Mutating a minibinder against Cas2

The starting design is a 77-residue minibinder that rests its first and fourth helices against the CRISPR-associated endoribonuclease Cas2.

Target sequence: MWVLVLFDLPTETAEERKIYSKFRKRIMKDGFSMFQFSIYLRHCASRENADVHIKRVKQILPERGHIGILCITDKQFGDMEIYYGTKKEEPPDIGQQLEMF

Starting design: MPLDDLMDEIFFELYRNPREAGRRAEELAERIAREYDDENARELAALLRRIARRGRATFADLREIMRIFERELRRQQ

On binder helix 1, D4, D5 and D8 form salt bridges with target K25, and D8 also pairs with target R24. Helix 4 lies across target M28, M34 and F37. All structures and effects described here come from computation, not experiment. Each variant is made from the template, the best design so far, and compared with it. Mutations are always in the binder.

1. Q: F12 touches target T11, R17 and Y20, R63 hydrogen-bonds to the target's F35 backbone, and M66 contacts target R24, M28 and M34. How does a variant with F12→I, R63→L and M66→W compare with the template?

A: Its predicted affinity falls far short. No reliable pose emerges, and the three effects cannot be separated.

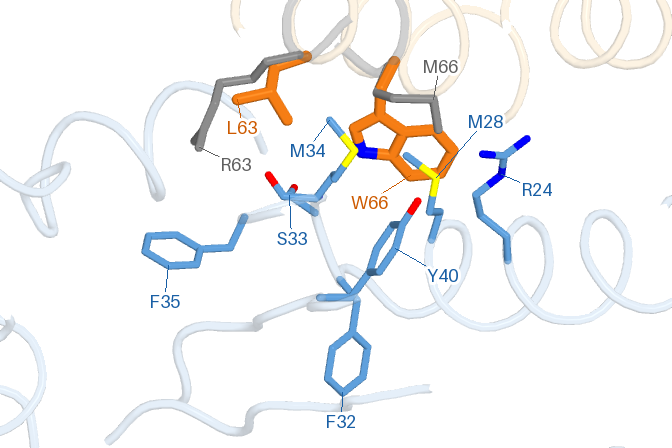
M66→W and R63→L overlaid on the template's pose near target M28, M34 and F35, with old side chains gray, new ones orange and target residues blue. Each close-up shows one of several predicted models, with close polar atoms joined by dashes; some don't hold up in repeat predictions, and the text doesn't count them.

2. Q: D4 pairs with target K25, while M7 has no steady target contact. Do D4→Y and M7→A impair binding?

A: No, predicted binding is left intact, and the template stays. Y4 lies against target K25, perhaps offsetting the lost salt bridge in this setting.

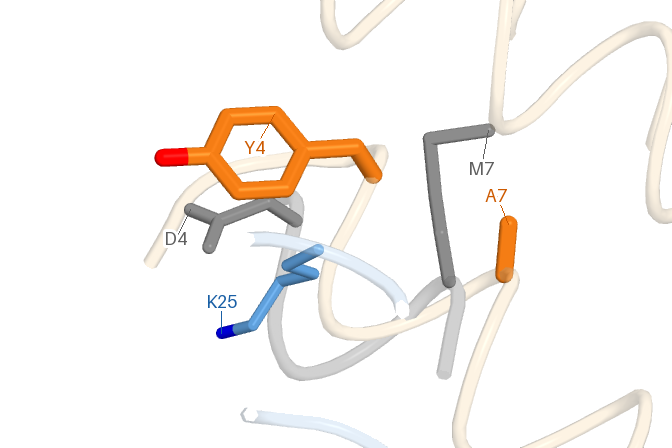
D4→Y and M7→A, shown with target K25.

3. Q: M66 sits against target R24, M28 and M34. Is M66→F a gain-of-affinity mutation?

A: No, it reduces predicted affinity. The binder cannot be placed with confidence. A rigid ring may be too bulky for this site.

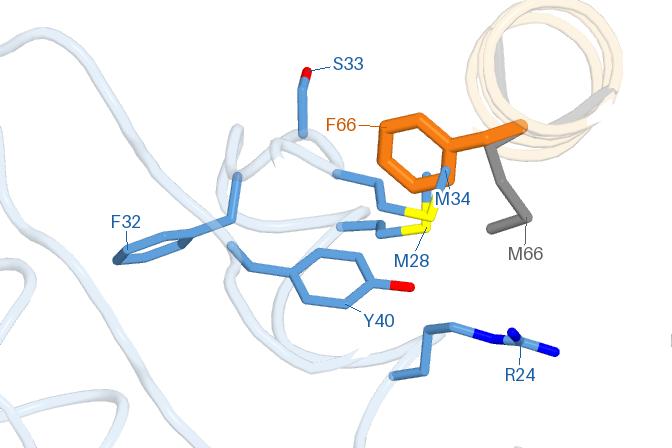
M66→F overlaid on the template's pose near target R24, M28 and M34.

4. Q: F11 contacts target M34 and F37. Does F11→Y strengthen, weaken or preserve binding?

A: Preserves it, by this estimate, and the template stays. Y11 touches target R24 and F37, so keeping an aromatic ring against the latter may be enough.

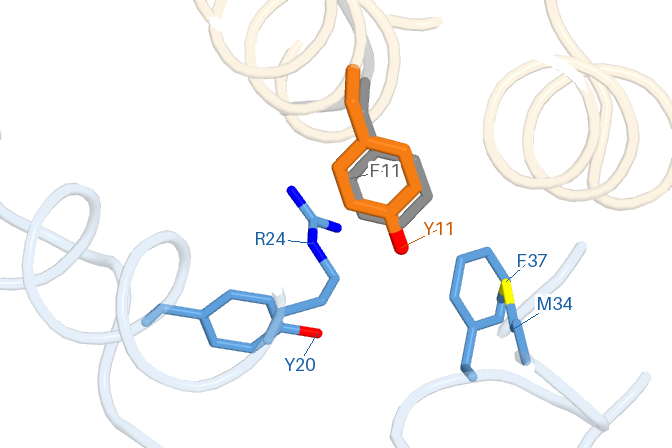
F11→Y with target R24, M34 and F37.

5. Q: R63 hydrogen-bonds to the backbone of target F35. Is R63→E likely to make the binder stickier?

A: No, predicted binding is about the same, and the mutation is set aside. The pose shifts and E63 rests on target M34, suggesting that the original hydrogen bond is dispensable.

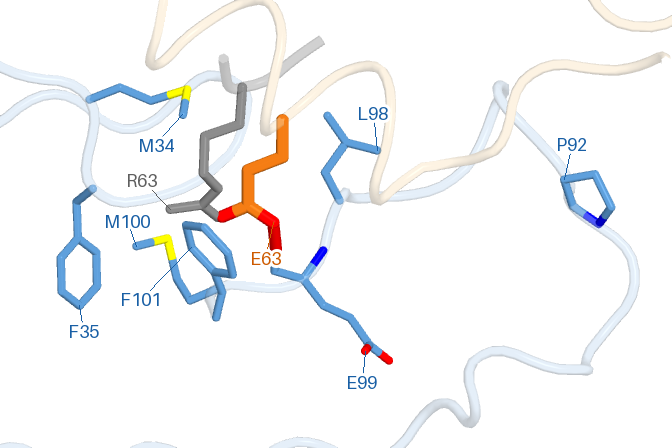
R63→E with target M34 and F35.

6. Q: F12 lies against target T11, R17 and Y20. How does F12→E compare with the template in affinity?

A: It is predicted to match closely and is not adopted. Binder E12 hydrogen-bonds to target S21 and forms a salt bridge with target R24, which may compensate for the lost ring.

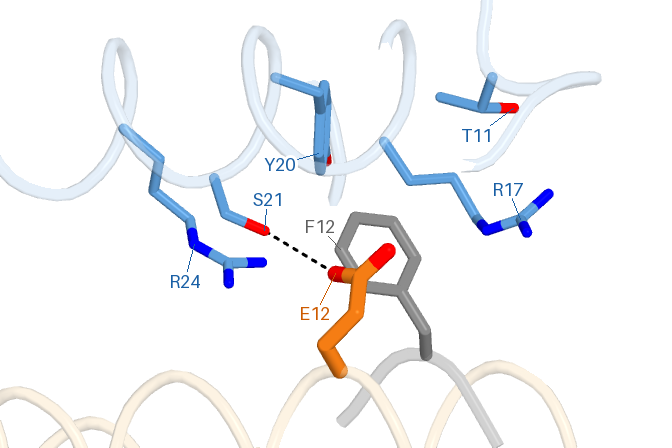
F12→E with target R17, Y20, S21 and R24.

7. Q: R63 reaches the target backbone at F35. Does R63→Y impair binding?

A: No, modelled binding holds steady, and the template stays. Y63 spreads over target M34, Q36 and F37, apparently an even trade of a hydrogen bond for packing.

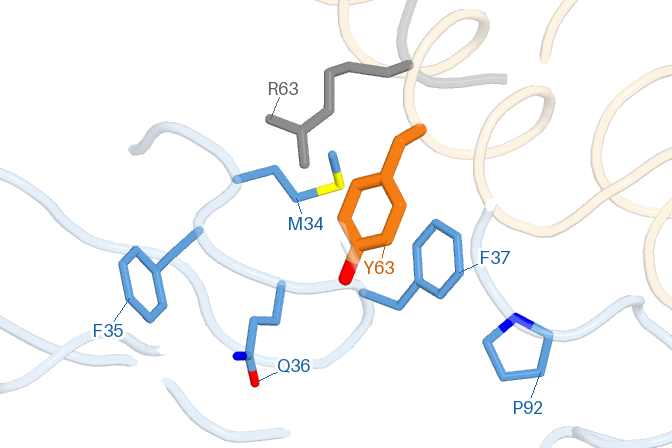
R63→Y with target M34, F35, Q36 and F37.

8. Q: Y15 touches target F37, and F59 touches target Q36 and F37. Do Y15→R and F59→D bring a gain in affinity?

A: Yes, predicted affinity improves, and this variant becomes the template. Both new residues contact target F37, and binder R63 settles onto target M34 and F37. Arginine can lie favorably against an aromatic ring, but neither mutation is tested alone here.

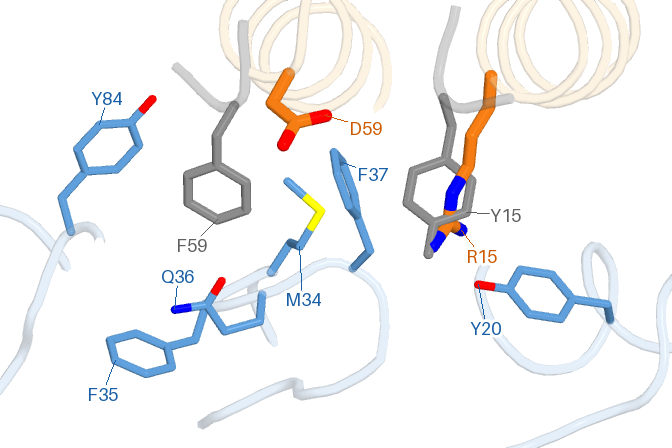
F59→D and Y15→R with target Q36 and F37.

9. Q: M66 contacts target R24, M28 and M34. Is M66→V likely to make the binder stickier?

A: No, binding is expected to be unchanged, and methionine stays. V66 reaches only target M34, while binder R74 gains contact with target F101. The site seems to accept a smaller side chain more readily than a larger one.

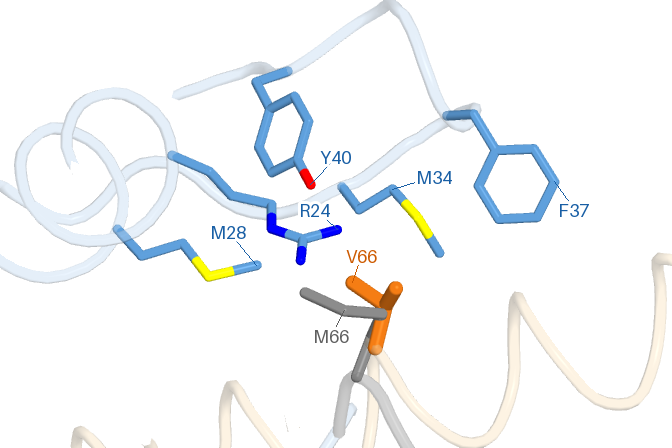
M66→V with target R24, M28 and M34.

10. Q: R16 sits near target R17, another positive charge. Does R16→E strengthen, weaken or preserve binding?

A: Preserves it, by this estimate, and the template stays. E16 forms a salt bridge with target R17, but the cost of taking water away from the charges may cancel the benefit.

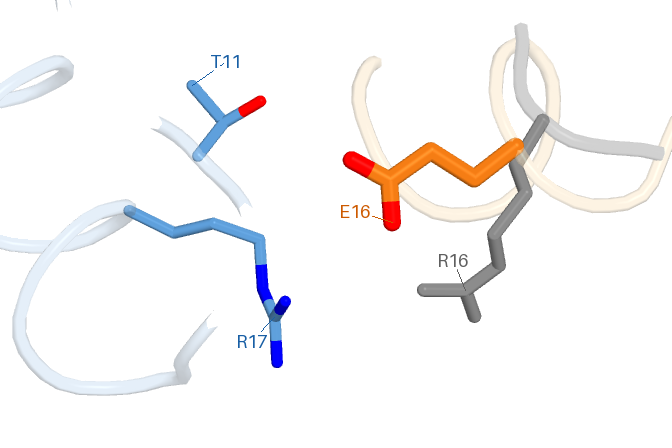
R16→E with target T11 and R17.

11. Q: F12 contacts target T11, R17 and Y20, and L62 contacts target F37. How does a variant with F12→V and L62→M compare?

A: It falls short of the template in predicted affinity. No dependable pose is found. Valine may be too short to replace the ring, though L62→M could also be responsible.

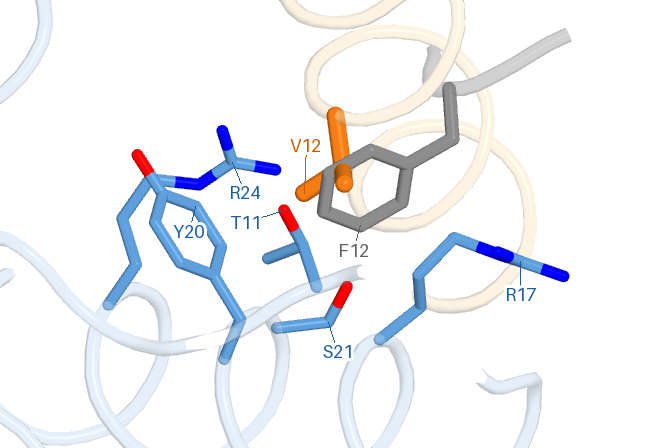
F12→V with target T11, R17 and Y20.

12. Q: F69 leans on target K25 and M28. Does F69→L impair binding?

A: No, it improves predicted binding and joins the template. L69 only grazes those residues, binder D8 gains packing against target K25, and binder M66 loses target M28. The contacts do not readily explain the gain, though a smaller side chain may let the helices seat more comfortably.

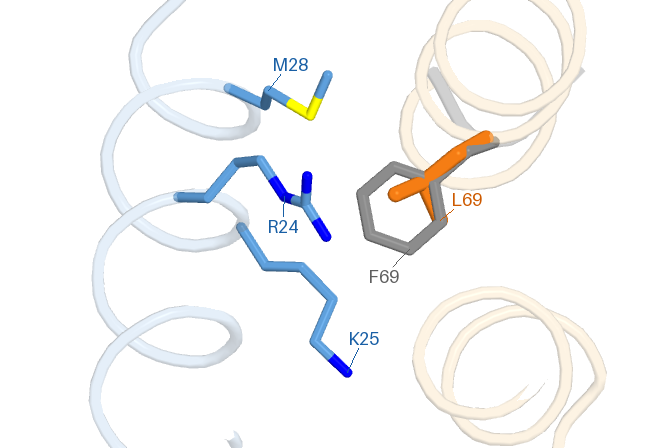
F69→L with target R24, K25 and M28.

13. Q: D59 touches target F37. Is the reversion D59→F a gain-of-affinity mutation?

A: Yes, computed affinity improves, and it is carried forward. F59 covers target M34, Q36 and F37, a largely nonpolar patch that probably suits a ring better than a carboxylate. This suggests that the gain in variant 8 owes more to Y15→R.

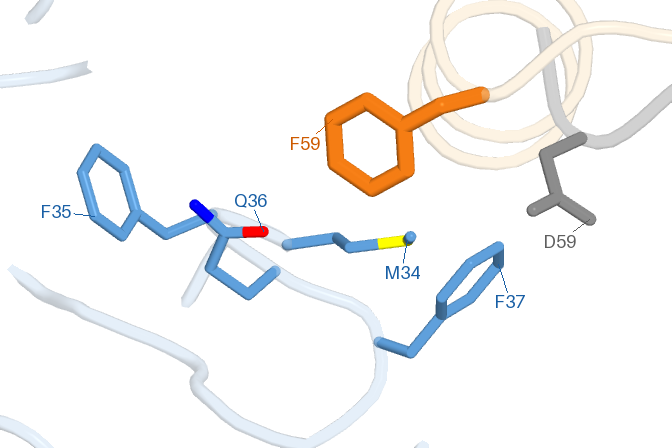
D59→F with target M34, Q36 and F37.

14. Q: F59 covers target M34, Q36 and F37, R63 brushes target M34, F35 and P92, and M66 contacts target R24 and M34. Do F59→L, R63→E and M66→V together strengthen, weaken or preserve binding?

A: They strengthen it, by this estimate, and all enter the template. In a shifted pose, L59 touches target F37, and V66 touches target R24 and M34. E63 contacts target M34 and F37 and hydrogen-bonds to the latter's backbone. Binder R67 gains packing against target M34, while binder L62 leaves target F37. R63→E and M66→V are each neutral in earlier templates, so the gain may depend on the combination.

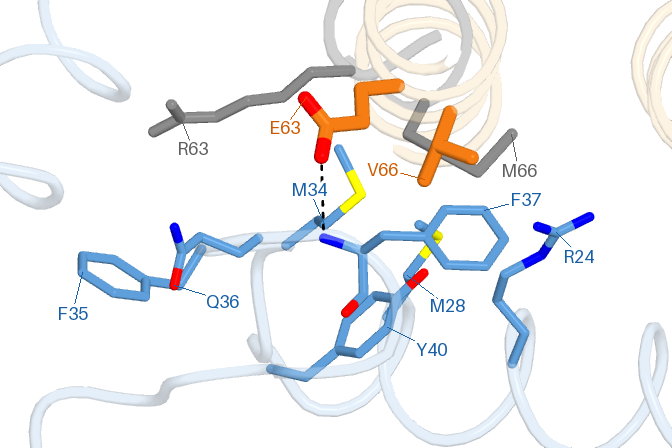
M66→V and R63→E with target R24, M34 and F37.

15. Q: D4 both lies against target K25 and forms a salt bridge with it. Is D4→Y likely to make the binder stickier?

A: No, it is predicted to be far less sticky. Y4 still touches target K25, but binder D8 also loses its salt bridge to that lysine, and binder L69 leaves target M28. Given the neutral result in variant 2, this template seems more dependent on those charge pairs.

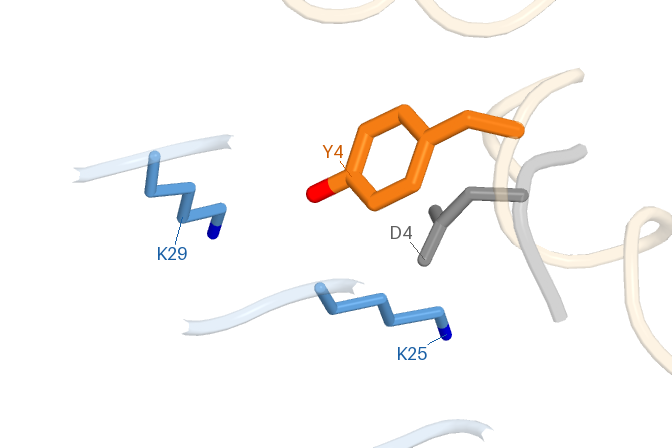
D4→Y with target K25 and K29.

16. Q: R67 contacts target M34 and hydrogen-bonds to its backbone, while L69 rests on target M28. How does a variant with R67→Y and L69→I compare?

A: It falls far short of the template in predicted affinity. Without a trustworthy pose, loss of the arginine's hydrogen bond and a poor fit of isoleucine are both only possibilities.

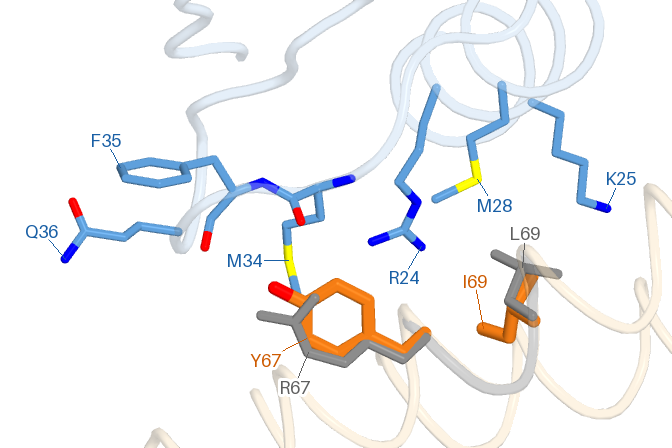
R67→Y and L69→I overlaid on the template's pose near target M28 and M34.

17. Q: R67 engages target M34, L69 meets target M28, and R71 has no steady target contact. Do R67→M, L69→D and R71→L impair binding?

A: Yes, predicted binding is severely impaired. No convincing pose results. Methionine cannot replace arginine as a hydrogen-bond donor, and aspartate probably suits target M28 poorly, but no single cause is isolated.

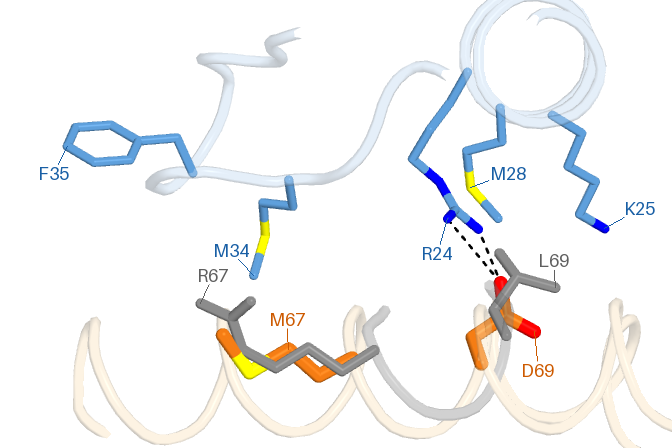
L69→D and R67→M with target M28 and M34.

18. Q: R15 touches target F37, E63 contacts target M34 and F37, and R71 has no steady partner on the target. Do R15→E, E63→D and R71→A bring a gain in affinity?

A: No, they reduce predicted affinity. E15 and A71 make no steady target contact, and the shorter D63 keeps only target M34, losing the backbone hydrogen bond. Binder L59 also leaves target F37, so uncovering that ring is a plausible cause.

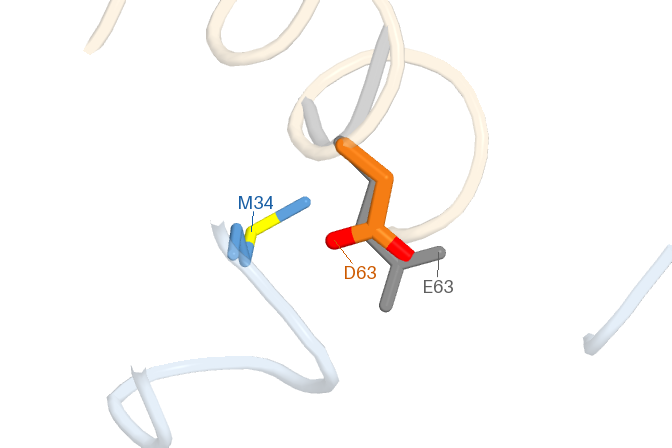
E63→D near target M34, with the template overlaid on the variant's pose.

19. Q: F12 still rests on target T11, R17 and Y20. Does F12→Q strengthen, weaken or preserve binding?

A: Weakens it greatly, by this estimate. The pose shifts, Q12 keeps only target R17, and binder L69 loses target M28. Glutamine may fare badly because it gives up the ring without the salt bridge that glutamate supplies in variant 6, although the templates differ.

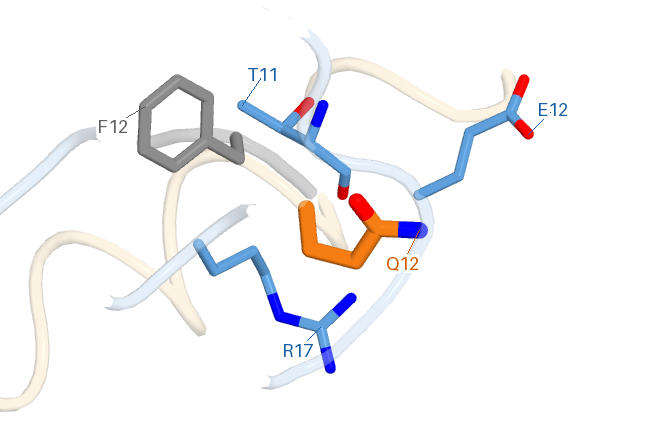
F12→Q near target T11 and R17, with the template overlaid on the variant's pose.

The best design overall is variant 14, which is predicted to bind far better than the start. It carries Y15→R, F59→L, R63→E, M66→V and F69→L.

Final design: MPLDDLMDEIFFELRRNPREAGRRAEELAERIAREYDDENARELAALLRRIARRGRATLADLEEIVRILERELRRQQ

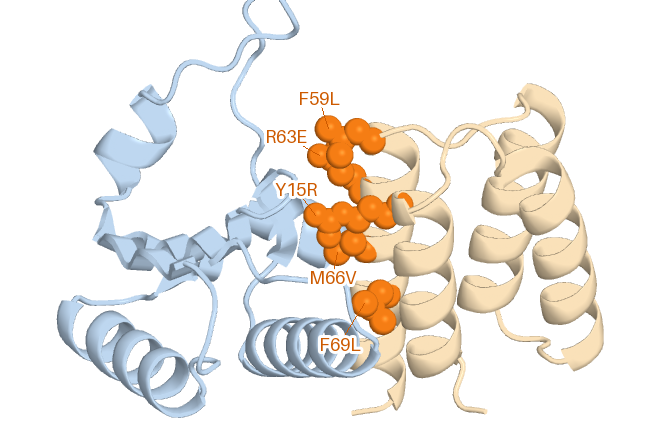
The final complex, with the target pale blue, the binder pale orange and side chains that differ from the start as orange spheres.

On binder helix 1, the predictions favor acidic residues at 4, 5 and 8 facing target K25, with D8 also reaching target R24. They favor phenylalanine at 12 against target T11, R17 and Y20. Target F37 is best kept covered, here by an aromatic residue at binder position 11, arginine at 15, a nonpolar residue at 59 and glutamate at 63.

Along target M28 and M34, the predictions favor modest nonpolar side chains, such as valine at binder position 66 and leucine at 69, alongside an arginine at 67 that reaches the target backbone. Support for binder R15, E63, V66 and R67 comes from combined mutations, so their individual worth is less certain.

The predictions argue against aromatic bulk at binder positions 66 and 69, aspartate at 59 and, in the final design, tyrosine at 4 or glutamine at 12. A mutation tolerated in one template can be costly in another, so each needs checking again after the pose shifts.